Shaping a minibinder for ribonuclease HI

A tryptophan, the only aromatic residue in the site, sits at the end of a β-strand in ribonuclease HI from Pseudonocardia, an enzyme that cuts the RNA in RNA–DNA hybrids. Next to that strand runs a helix with a mix of greasy and charged side chains. This surface is the target for a 93-residue minibinder.

Target sequence: MMTVLDIAPGQLATPTVVATDASLGHHRGIPVAGFSWLAADGRYTIDTVATRSPLVAELTAILRAVTNHAGSGPLLVLSDCKLALIALADLRRTGVNPTPAGGQAHRDAARLLRQIGVALRGRDVELRWVKGHAGHPLNEGADRLAVQARRCVQSGGRLAGIAELADRIAAEACRTPLASAAS

Starting binder: DEEELLTFLAVLQFMLKQAAKMKDPKKAAKILKKLFKIIKAFLKKVFDDDDDDDDDDDGVLSYEFEDDDGSTLRFFYDIKSGEPWVRFRDGRR

Co-folded model of the target and the binder:
Amino acid sequence: MMTVLDIAPGQLATPTVVATDASLGHHRGIPVAGFSWLAADGRYTIDTVATRSPLVAELTAILRAVTNHAGSGPLLVLSDCKLALIALADLRRTGVNPTPAGGQAHRDAARLLRQIGVALRGRDVELRWVKGHAGHPLNEGADRLAVQARRCVQSGGRLAGIAELADRIAAEACRTPLASAAS
Amino acid sequence: DEEELLTFLAVLQFMLKQAAKMKDPKKAAKILKKLFKIIKAFLKKVFDDDDDDDDDDDGVLSYEFEDDDGSTLRFFYDIKSGEPWVRFRDGRR
Repeated sequence: MMTVLDIAPGQLATPTVVATDASLGHHRGIPVAGFSWLAADGRYTIDTVATRSPLVAELTAILRAVTNHAGSGPLLVLSDCKLALIALADLRRTGVNPTPAGGQAHRDAARLLRQIGVALRGRDVELRWVKGHAGHPLNEGADRLAVQARRCVQSGGRLAGIAELADRIAAEACRTPLASAAS
Repeated sequence: DEEELLTFLAVLQFMLKQAAKMKDPKKAAKILKKLFKIIKAFLKKVFDDDDDDDDDDDGVLSYEFEDDDGSTLRFFYDIKSGEPWVRFRDGRR
């Protein structure tokens, strides 16, 4: 029996590249996080989630990115949240849930990890860390989108009301070539 | 700083859980040796001690779990940089 050749570089499907991010805050003492994903082709989503946990907010963004790209072929997710990537090792109950046990954040993170695990079945997905605020165009775009979603809700607005601004943020982020920023 | 501490503690908890699952003492010891490298790298970073040229800080921790259907999850952690990544692959092509 011959050794099966590893996939040659030219035979790999080019992955869809998506950055996720979240931005935490409060509205009248109630915790709120804006979150986003932004794809290299300019598609994006913004939304909010009621949480004070940075991990819950980032896992929410990751779940949304993975589910919104079901059937899209290989996926590369970029996150600036190391804890979220470490928590993903818990997809098979072999890793870590780094939130305090017994609290709402712990239960939310556990639920999100189970949901991400289901969403990843039958998929080729890689999740990689990127340094936040370090000039990566997609990460910076996702950050700005998450901040605007949070600020919109903090001001009592509806997310549909900032669609034009979100469109501009996504377009600007995707006009910057990754080759010049990759170093 | 607090995020780096939480990351370190999460990795320690993960490694301890893997070691506790090993029935073979030699396999558990290998995991614990990697744990010591991670602790050493963290302490070196915290105390800004760059006088120690220590090759034991290098390397990538990896863990693979294979499901019944052949799917794999691989977790990676660069011991020196503290950078994690995760790779999920469908076992059915």

All structures and outcomes here are computed predictions, and none is an experimental measurement.

At the start, the binder's third strand pairs with the target's strand through backbone hydrogen bonds to Val125 and Leu127, just along from that tryptophan, Trp129. The binder's first helix rests against the target's Lys82, Leu83 and Ile86, and binder Asp67 forms a salt bridge with target Arg92. Each round makes one or more swaps in the best design so far.

Round 1 tries F14Y, and the modelled interaction gets weaker. Phe14, on the binder's first helix, lies against the target's Thr94 and Gly95. Tyrosine adds a hydroxyl that may be hard to accommodate there, but the variant has no reliable placement in which to check. Phe14 stays.

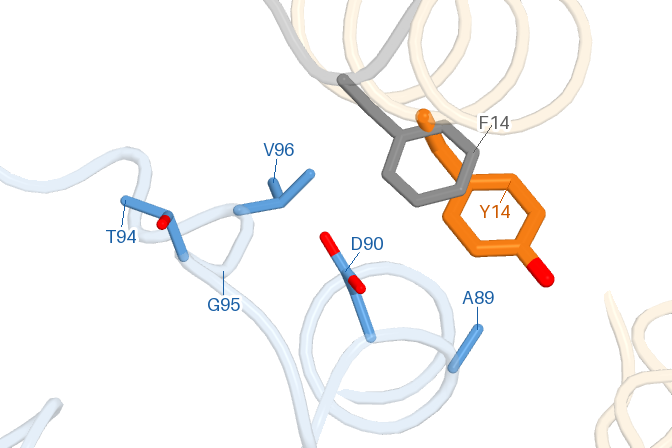
F14Y near target Asp90, Thr94, Gly95 and Val96, with the old side chain in gray, the new one in orange and target residues in blue. In every panel, a dashed line is a polar contact in that particular model; some don't hold up in repeat predictions, and the text doesn't count them.

Round 2, L6I+F14L+F88Y, comes out far behind in the prediction. Before the swaps, binder Leu6 touches target Leu83, Phe14 sits as before, and binder Phe88 leans on target Leu120 while pairing its backbone with Val125. Afterward the binder cannot be placed with confidence, so the contacts single out no culprit. The starting design stands.

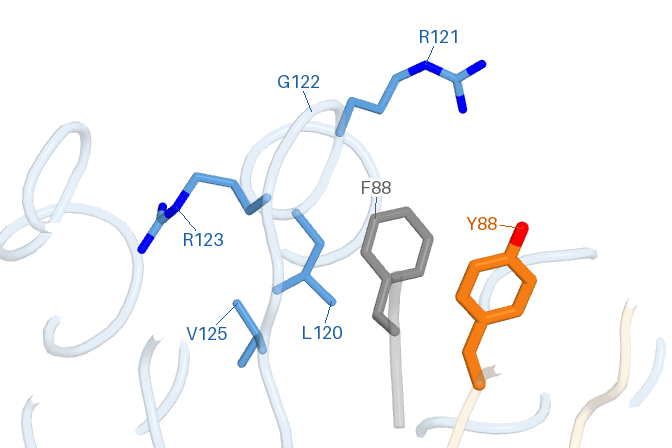
F88Y, overlaid on the earlier pose, near target Leu120, Gly122, Arg123 and Val125.

Round 3 makes F14L alone, and the modelled interaction gets stronger. The side chain trades the target's Thr94 and Gly95 for Asp90 and Val96. Nearby, binder Lys17 gains a salt bridge to target Asp90, although binder Lys21 now sits close to another positive charge, target Arg93. A smaller hydrophobic residue may let the helix settle more comfortably than either ring does. The result also points to L6I, F88Y or both as the trouble in round 2. Leu14 is carried forward.

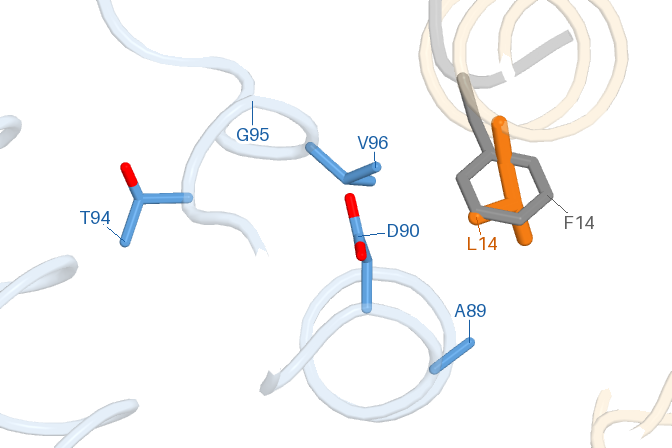
F14L beside target Ala89, Asp90, Thr94, Gly95 and Val96.

In round 4, T72S+P84M+W85I comes out ahead in the prediction. Binder position 72 has no lasting target contact in either form. On the third strand, Met84 keeps proline's contacts with target Lys82, Leu85 and Ile86, and it meets Trp129 through a backbone hydrogen bond where proline only leaned on it. Proline lacks a backbone NH, so replacing it plausibly extends the strand pairing. Binder Ile85 reaches target Pro9, Glu126 and Arg128, whereas tryptophan met only Arg128.

The whole binder also shifts. Its Gln18 now touches target Met2 and hydrogen-bonds to target Asp90, its Glu83 slips off Trp129, and its Asp57 approaches the like-charged target Asp6. This round cannot divide the credit, and all three swaps are kept.

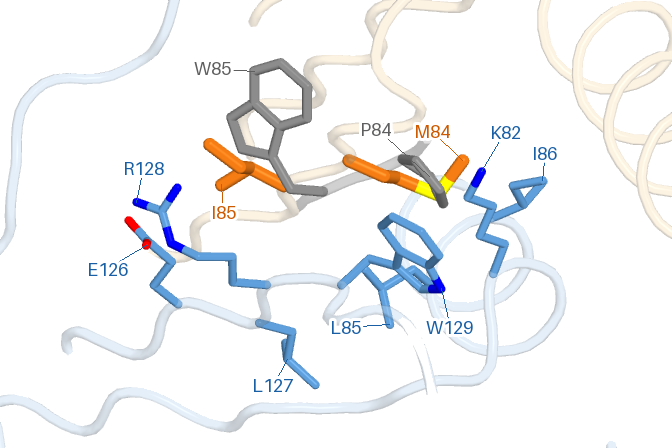
P84M+W85I with target Lys82, Leu85, Ile86 and the strand from Glu126 to Trp129.

Round 5 brings L35V+D78N, and the prediction is about level. Neither position, on the binder's second helix and second strand respectively, holds a contact with the target before or after. Elsewhere, binder Ser62 loses its hydrogen bond to target Ile7 and binder Phe75 leaves target Ile86, at no evident cost. Neither swap is kept.

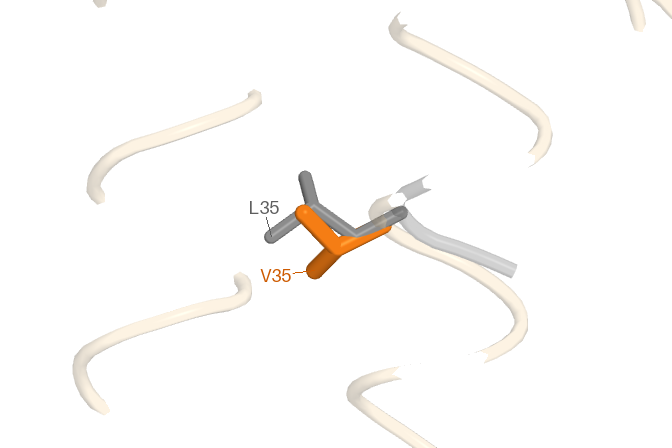
L35V, with the old binder overlaid on the new pose and no target residue close enough to draw.

With L14Q+E64M in round 6, the modelled interaction weakens. In the best design so far, Leu14 nestles against the target's Ile86, Ala89 and Asp90, and glutamine retains only Asp90. Position 64, on the binder's first strand, keeps both its backbone bond to target Thr3 and its contact with Leu5. A polar amide facing a greasy patch is the likelier cause, though the swaps are not tested apart. Both are dropped.

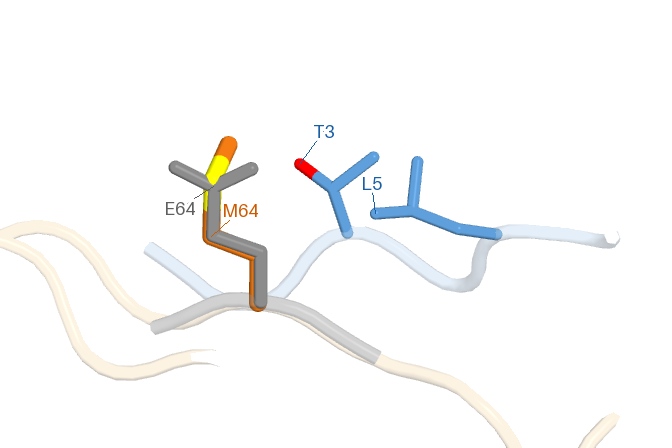
E64M next to target Thr3 and Leu5.

Round 7 tests F75V, which falls far behind in the prediction. Phe75 extends from the binder's second strand to target Ile86 and Ala89, while valine only grazes Ala89. Binder Gln18 also loses its bond to target Asp90, and binder Phe88 loses target Leu91. The short side chain probably leaves a hollow that a new contact between binder Lys17 and target Thr94 cannot offset. Phe75 stays.

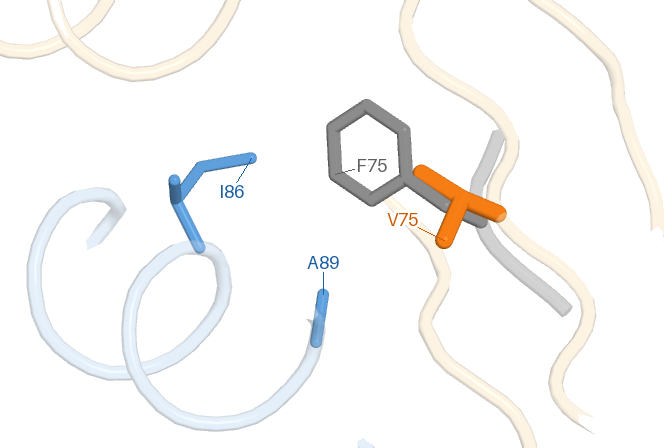
F75V facing target Ile86 and Ala89.

Round 8 combines K27Y+E66D+I85T, and the modelled interaction gets much weaker. Binder Lys27 only brushes target Met1, and tyrosine finds no stable partner. Binder Glu66 pairs its backbone with Met1, a bond that disappears with aspartate. Binder Thr85 holds on to target Arg128 but gives up Pro9 and Glu126. The binder's Gln18 and Ile31 also come away from target Met2. With losses at both the target's N-terminus and its strand, no one swap can be blamed, and none is kept.

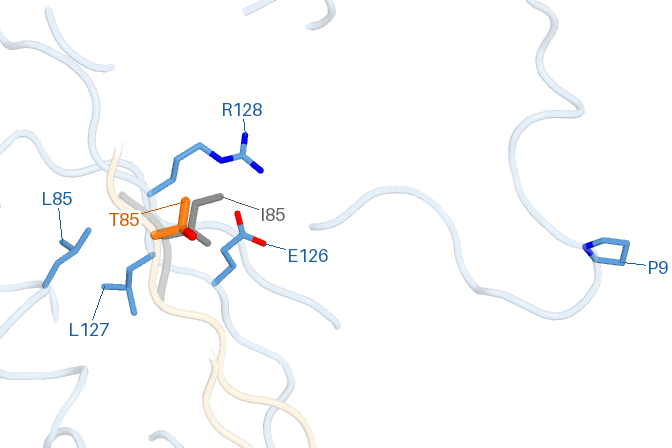
I85T among target Pro9, Glu126, Leu127 and Arg128.

Round 9, M22L+D67K+I85F, lands far behind in the prediction. Beforehand, binder Met22 touches target Met2, binder Asp67 just reaches target Arg92, and binder Ile85 covers target Pro9, Glu126 and Arg128. The variant has no trustworthy pose. A lysine near an arginine could be repelled, and a ring at 85 could be crowded, but these are guesses. All three swaps are discarded.

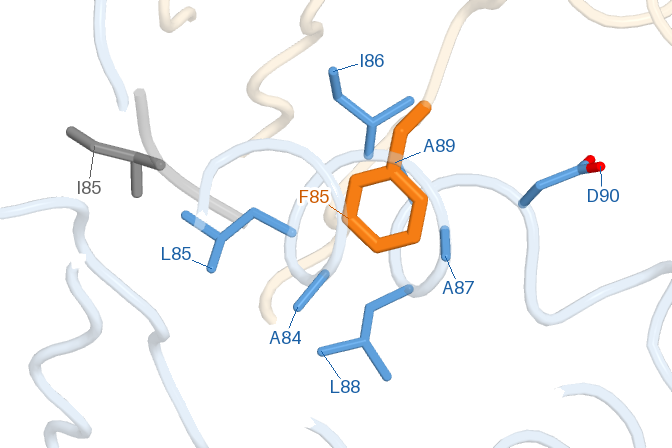
I85F, overlaid on the earlier pose, with target residues Ala84 through Asp90.

Round 10 introduces Q18L+K21D, and the modelled interaction strengthens. Both positions lie on the binder's first helix. Leu18 gives up glutamine's hydrogen bond to target Asp90 but stays against Met2, a natural partner for a greasy side chain. Asp21 replaces the like-charge encounter with target Arg93 with a salt bridge, and binder Lys17 now rests on that arginine too. Binder Phe75 loses touch with target Ile86. The charge reversal is an appealing explanation, although its share cannot be separated from leucine's. Both swaps join the best design so far.

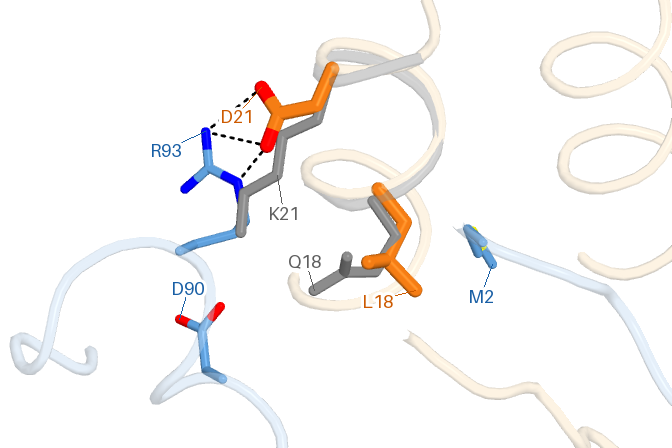
Q18L+K21D with target Met2, Asp90 and Arg93.

Round 11 applies M84P and comes out behind in the prediction. The restored proline touches target Lys82, Leu85 and Trp129, but it lacks methionine's contact with Ile86 and the backbone bond to Trp129. Contacts around the target's N-terminus rearrange as well. This isolates one piece of round 4 and suggests that Met84 helps in its own right, through its backbone NH, its longer reach or both. Methionine stays.

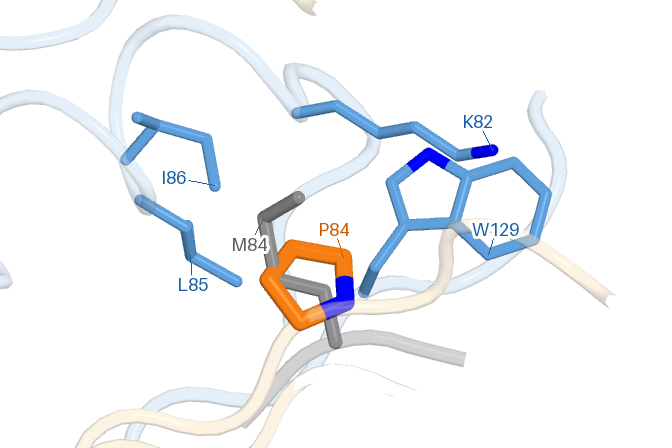
M84P beside target Lys82, Leu85, Ile86 and Trp129.

E83D, in round 12, leaves the modelled interaction essentially unchanged. Either acid at this binder position only skims target Trp129, so shortening the side chain has little to disturb. Glu83 is retained.

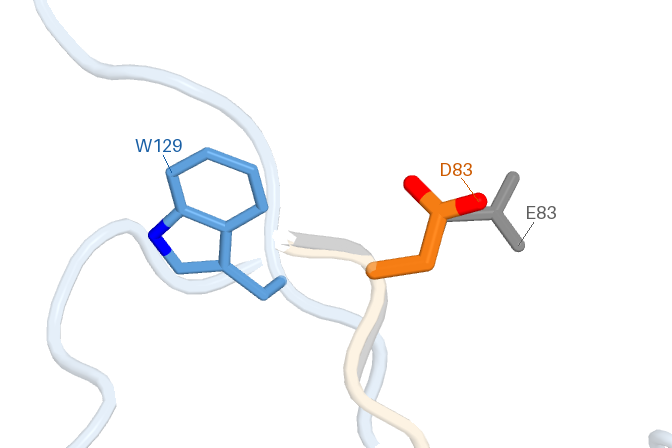
E83D next to target Trp129.

Round 13 tries F36D, and the prediction is again about even. This position on the binder's second helix makes no consistent target contact with either residue, which may be why so drastic a change of chemistry hardly registers. The swap is not adopted.

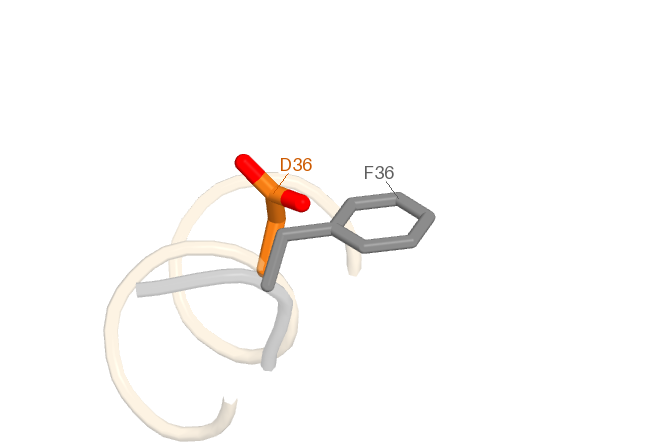
F36D, with no target residue near enough to draw.

In round 14, V11A+R89K makes the modelled interaction weaker. Val11, on the binder's first helix, sits against target Ile86, which alanine can hardly reach. At binder position 89, arginine and lysine alike make only glancing contact with target Arg123 and Asp124. Some contacts along the target's N-terminus also change, but lost hydrophobic cover on Ile86 looks the likelier cause. The pair is dropped.

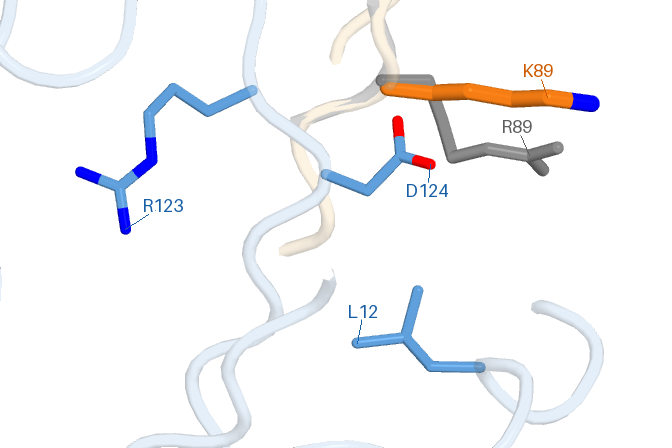
R89K near target Leu12, Arg123 and Asp124.

Round 15 makes the single swap D67V, which comes out far behind in the prediction. In the best design so far, Asp67 on the first strand lies against target Arg92 and forms a salt bridge with it. Valine has no charge to offer, holds no target contact, and the binder adopts a different pose. The charge pair therefore seems to help fix the binder's orientation. Asp67 stays.

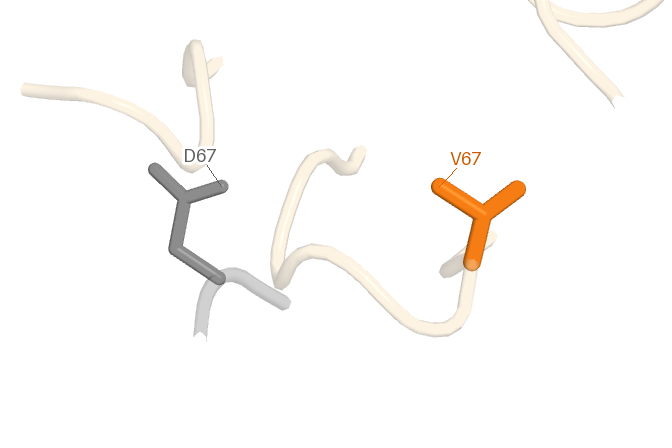
D67V, with the old binder overlaid on the new pose and no target residue within drawing range.

Round 16 takes R89K by itself, and the modelled interaction holds about steady. Both side chains stay at the fringe of target Arg123 and Asp124, and binder Lys30 parts from target Val4 with no clear penalty. This strengthens the case that V11A caused the decline in round 14. Arg89 remains.

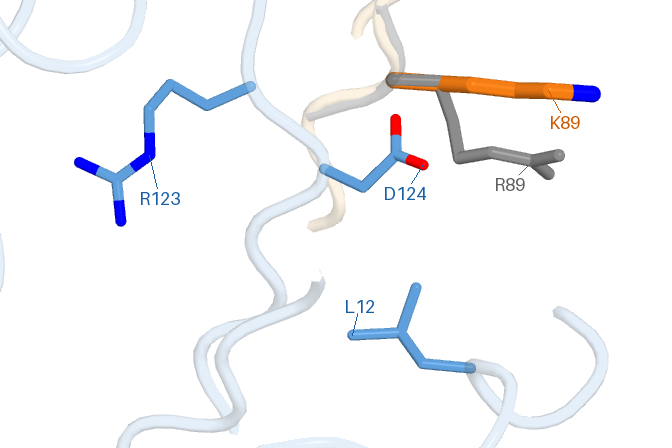
R89K alongside target Leu12, Arg123 and Asp124.

Round 17, R74S+R89K, roughly ties in the prediction. Arg74, on the binder's second strand, lies across target Leu5 and Pro9 and hydrogen-bonds to the backbone of Ile7. Serine keeps only a faint touch on Pro9, binder Leu18 loses target Met2, and position 89 is as marginal as before. The contacts do not explain why these losses cost so little. The best design so far is unchanged.

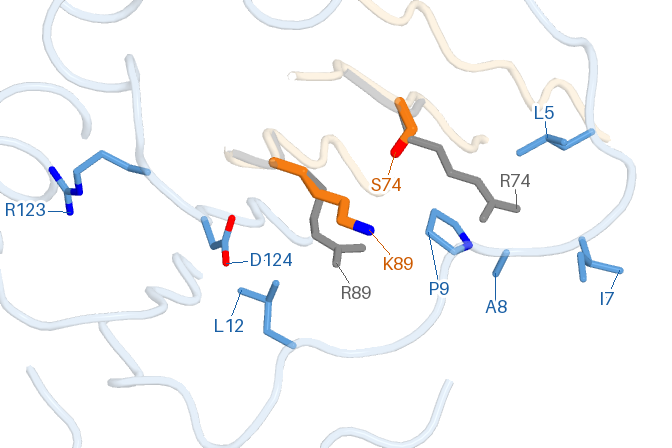
R74S+R89K with target Leu5, Ile7, Pro9, Arg123 and Asp124.

With V60E+F75V in round 18, the modelled interaction becomes much weaker. Binder Val60 has only a slight contact with target Asp6, and glutamate has no stable one. Valine at binder position 75 again scarcely reaches target Ala89, and packing against target Met2, Val4 and Leu5 thins out. Repulsion between the two acids could contribute, but F75V alone was very costly in round 7, making it the main suspect. Neither swap is kept.

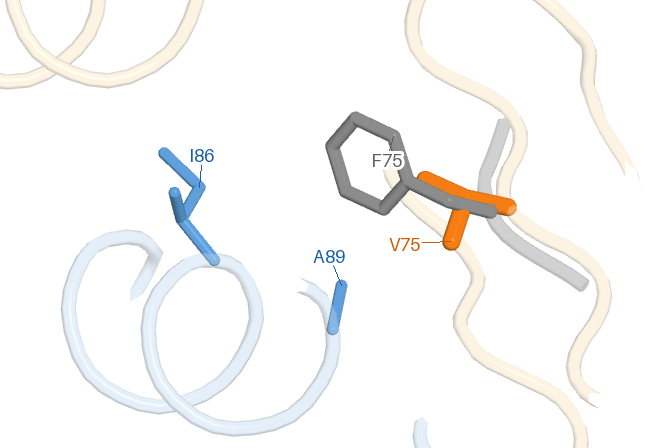
F75V opposite target Ile86 and Ala89.

The best design overall is the one from round 10. It carries F14L+Q18L+K21D+T72S+P84M+W85I and comes out far ahead of the start in the prediction, with a confidently modelled interface.

Final binder: DEEELLTFLAVLQLMLKLAADMKDPKKAAKILKKLFKIIKAFLKKVFDDDDDDDDDDDGVLSYEFEDDDGSSLRFFYDIKSGEMIVRFRDGRR

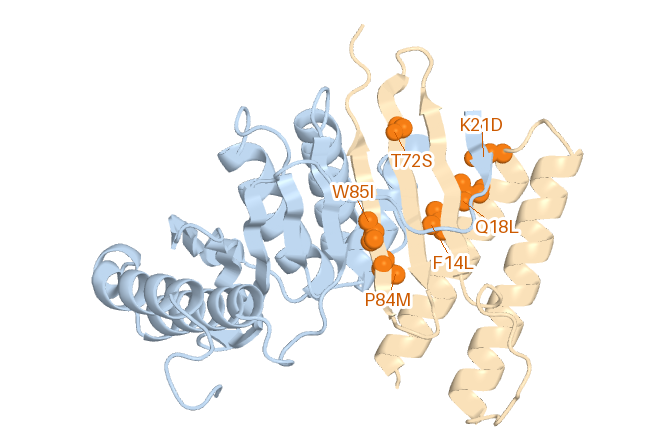
The whole final complex, with the target in pale blue, the binder in pale orange and side chains that differ from the start as orange spheres.

For this target, the predictions favor a binder that pairs backbones along two edges. The binder's Met84, Val86 and Phe88 bond to the target's Trp129, Leu127 and Val125, while the binder's Ser62, Glu64 and Glu66 bond to the target's Leu5, Thr3 and Met1. Methionine suits binder position 84 better than proline does. Isoleucine at 85 makes broad contact, though its alternatives appear only alongside other swaps.

Against the target's helix, the predictions favor hydrophobic side chains of fitting size around Ile86 and Ala89: a large ring at binder position 75, leucine at 14 and probably valine over alanine at 11. The charges on that helix call for opposite partners, with binder Asp67 meeting Arg92, binder Asp21 meeting Arg93 and binder Lys17 meeting target Asp90. Of these, Asp67 has the most direct support.

The changes to avoid, by the same predictions, are shrinking the binder's Phe75, removing the acid at 67, putting proline at 84, and placing an aromatic or, probably, a polar residue at 14. Swaps at binder positions that have little or no contact with the target, such as 35, 36, 78, 83 and 89, bring no predicted gain.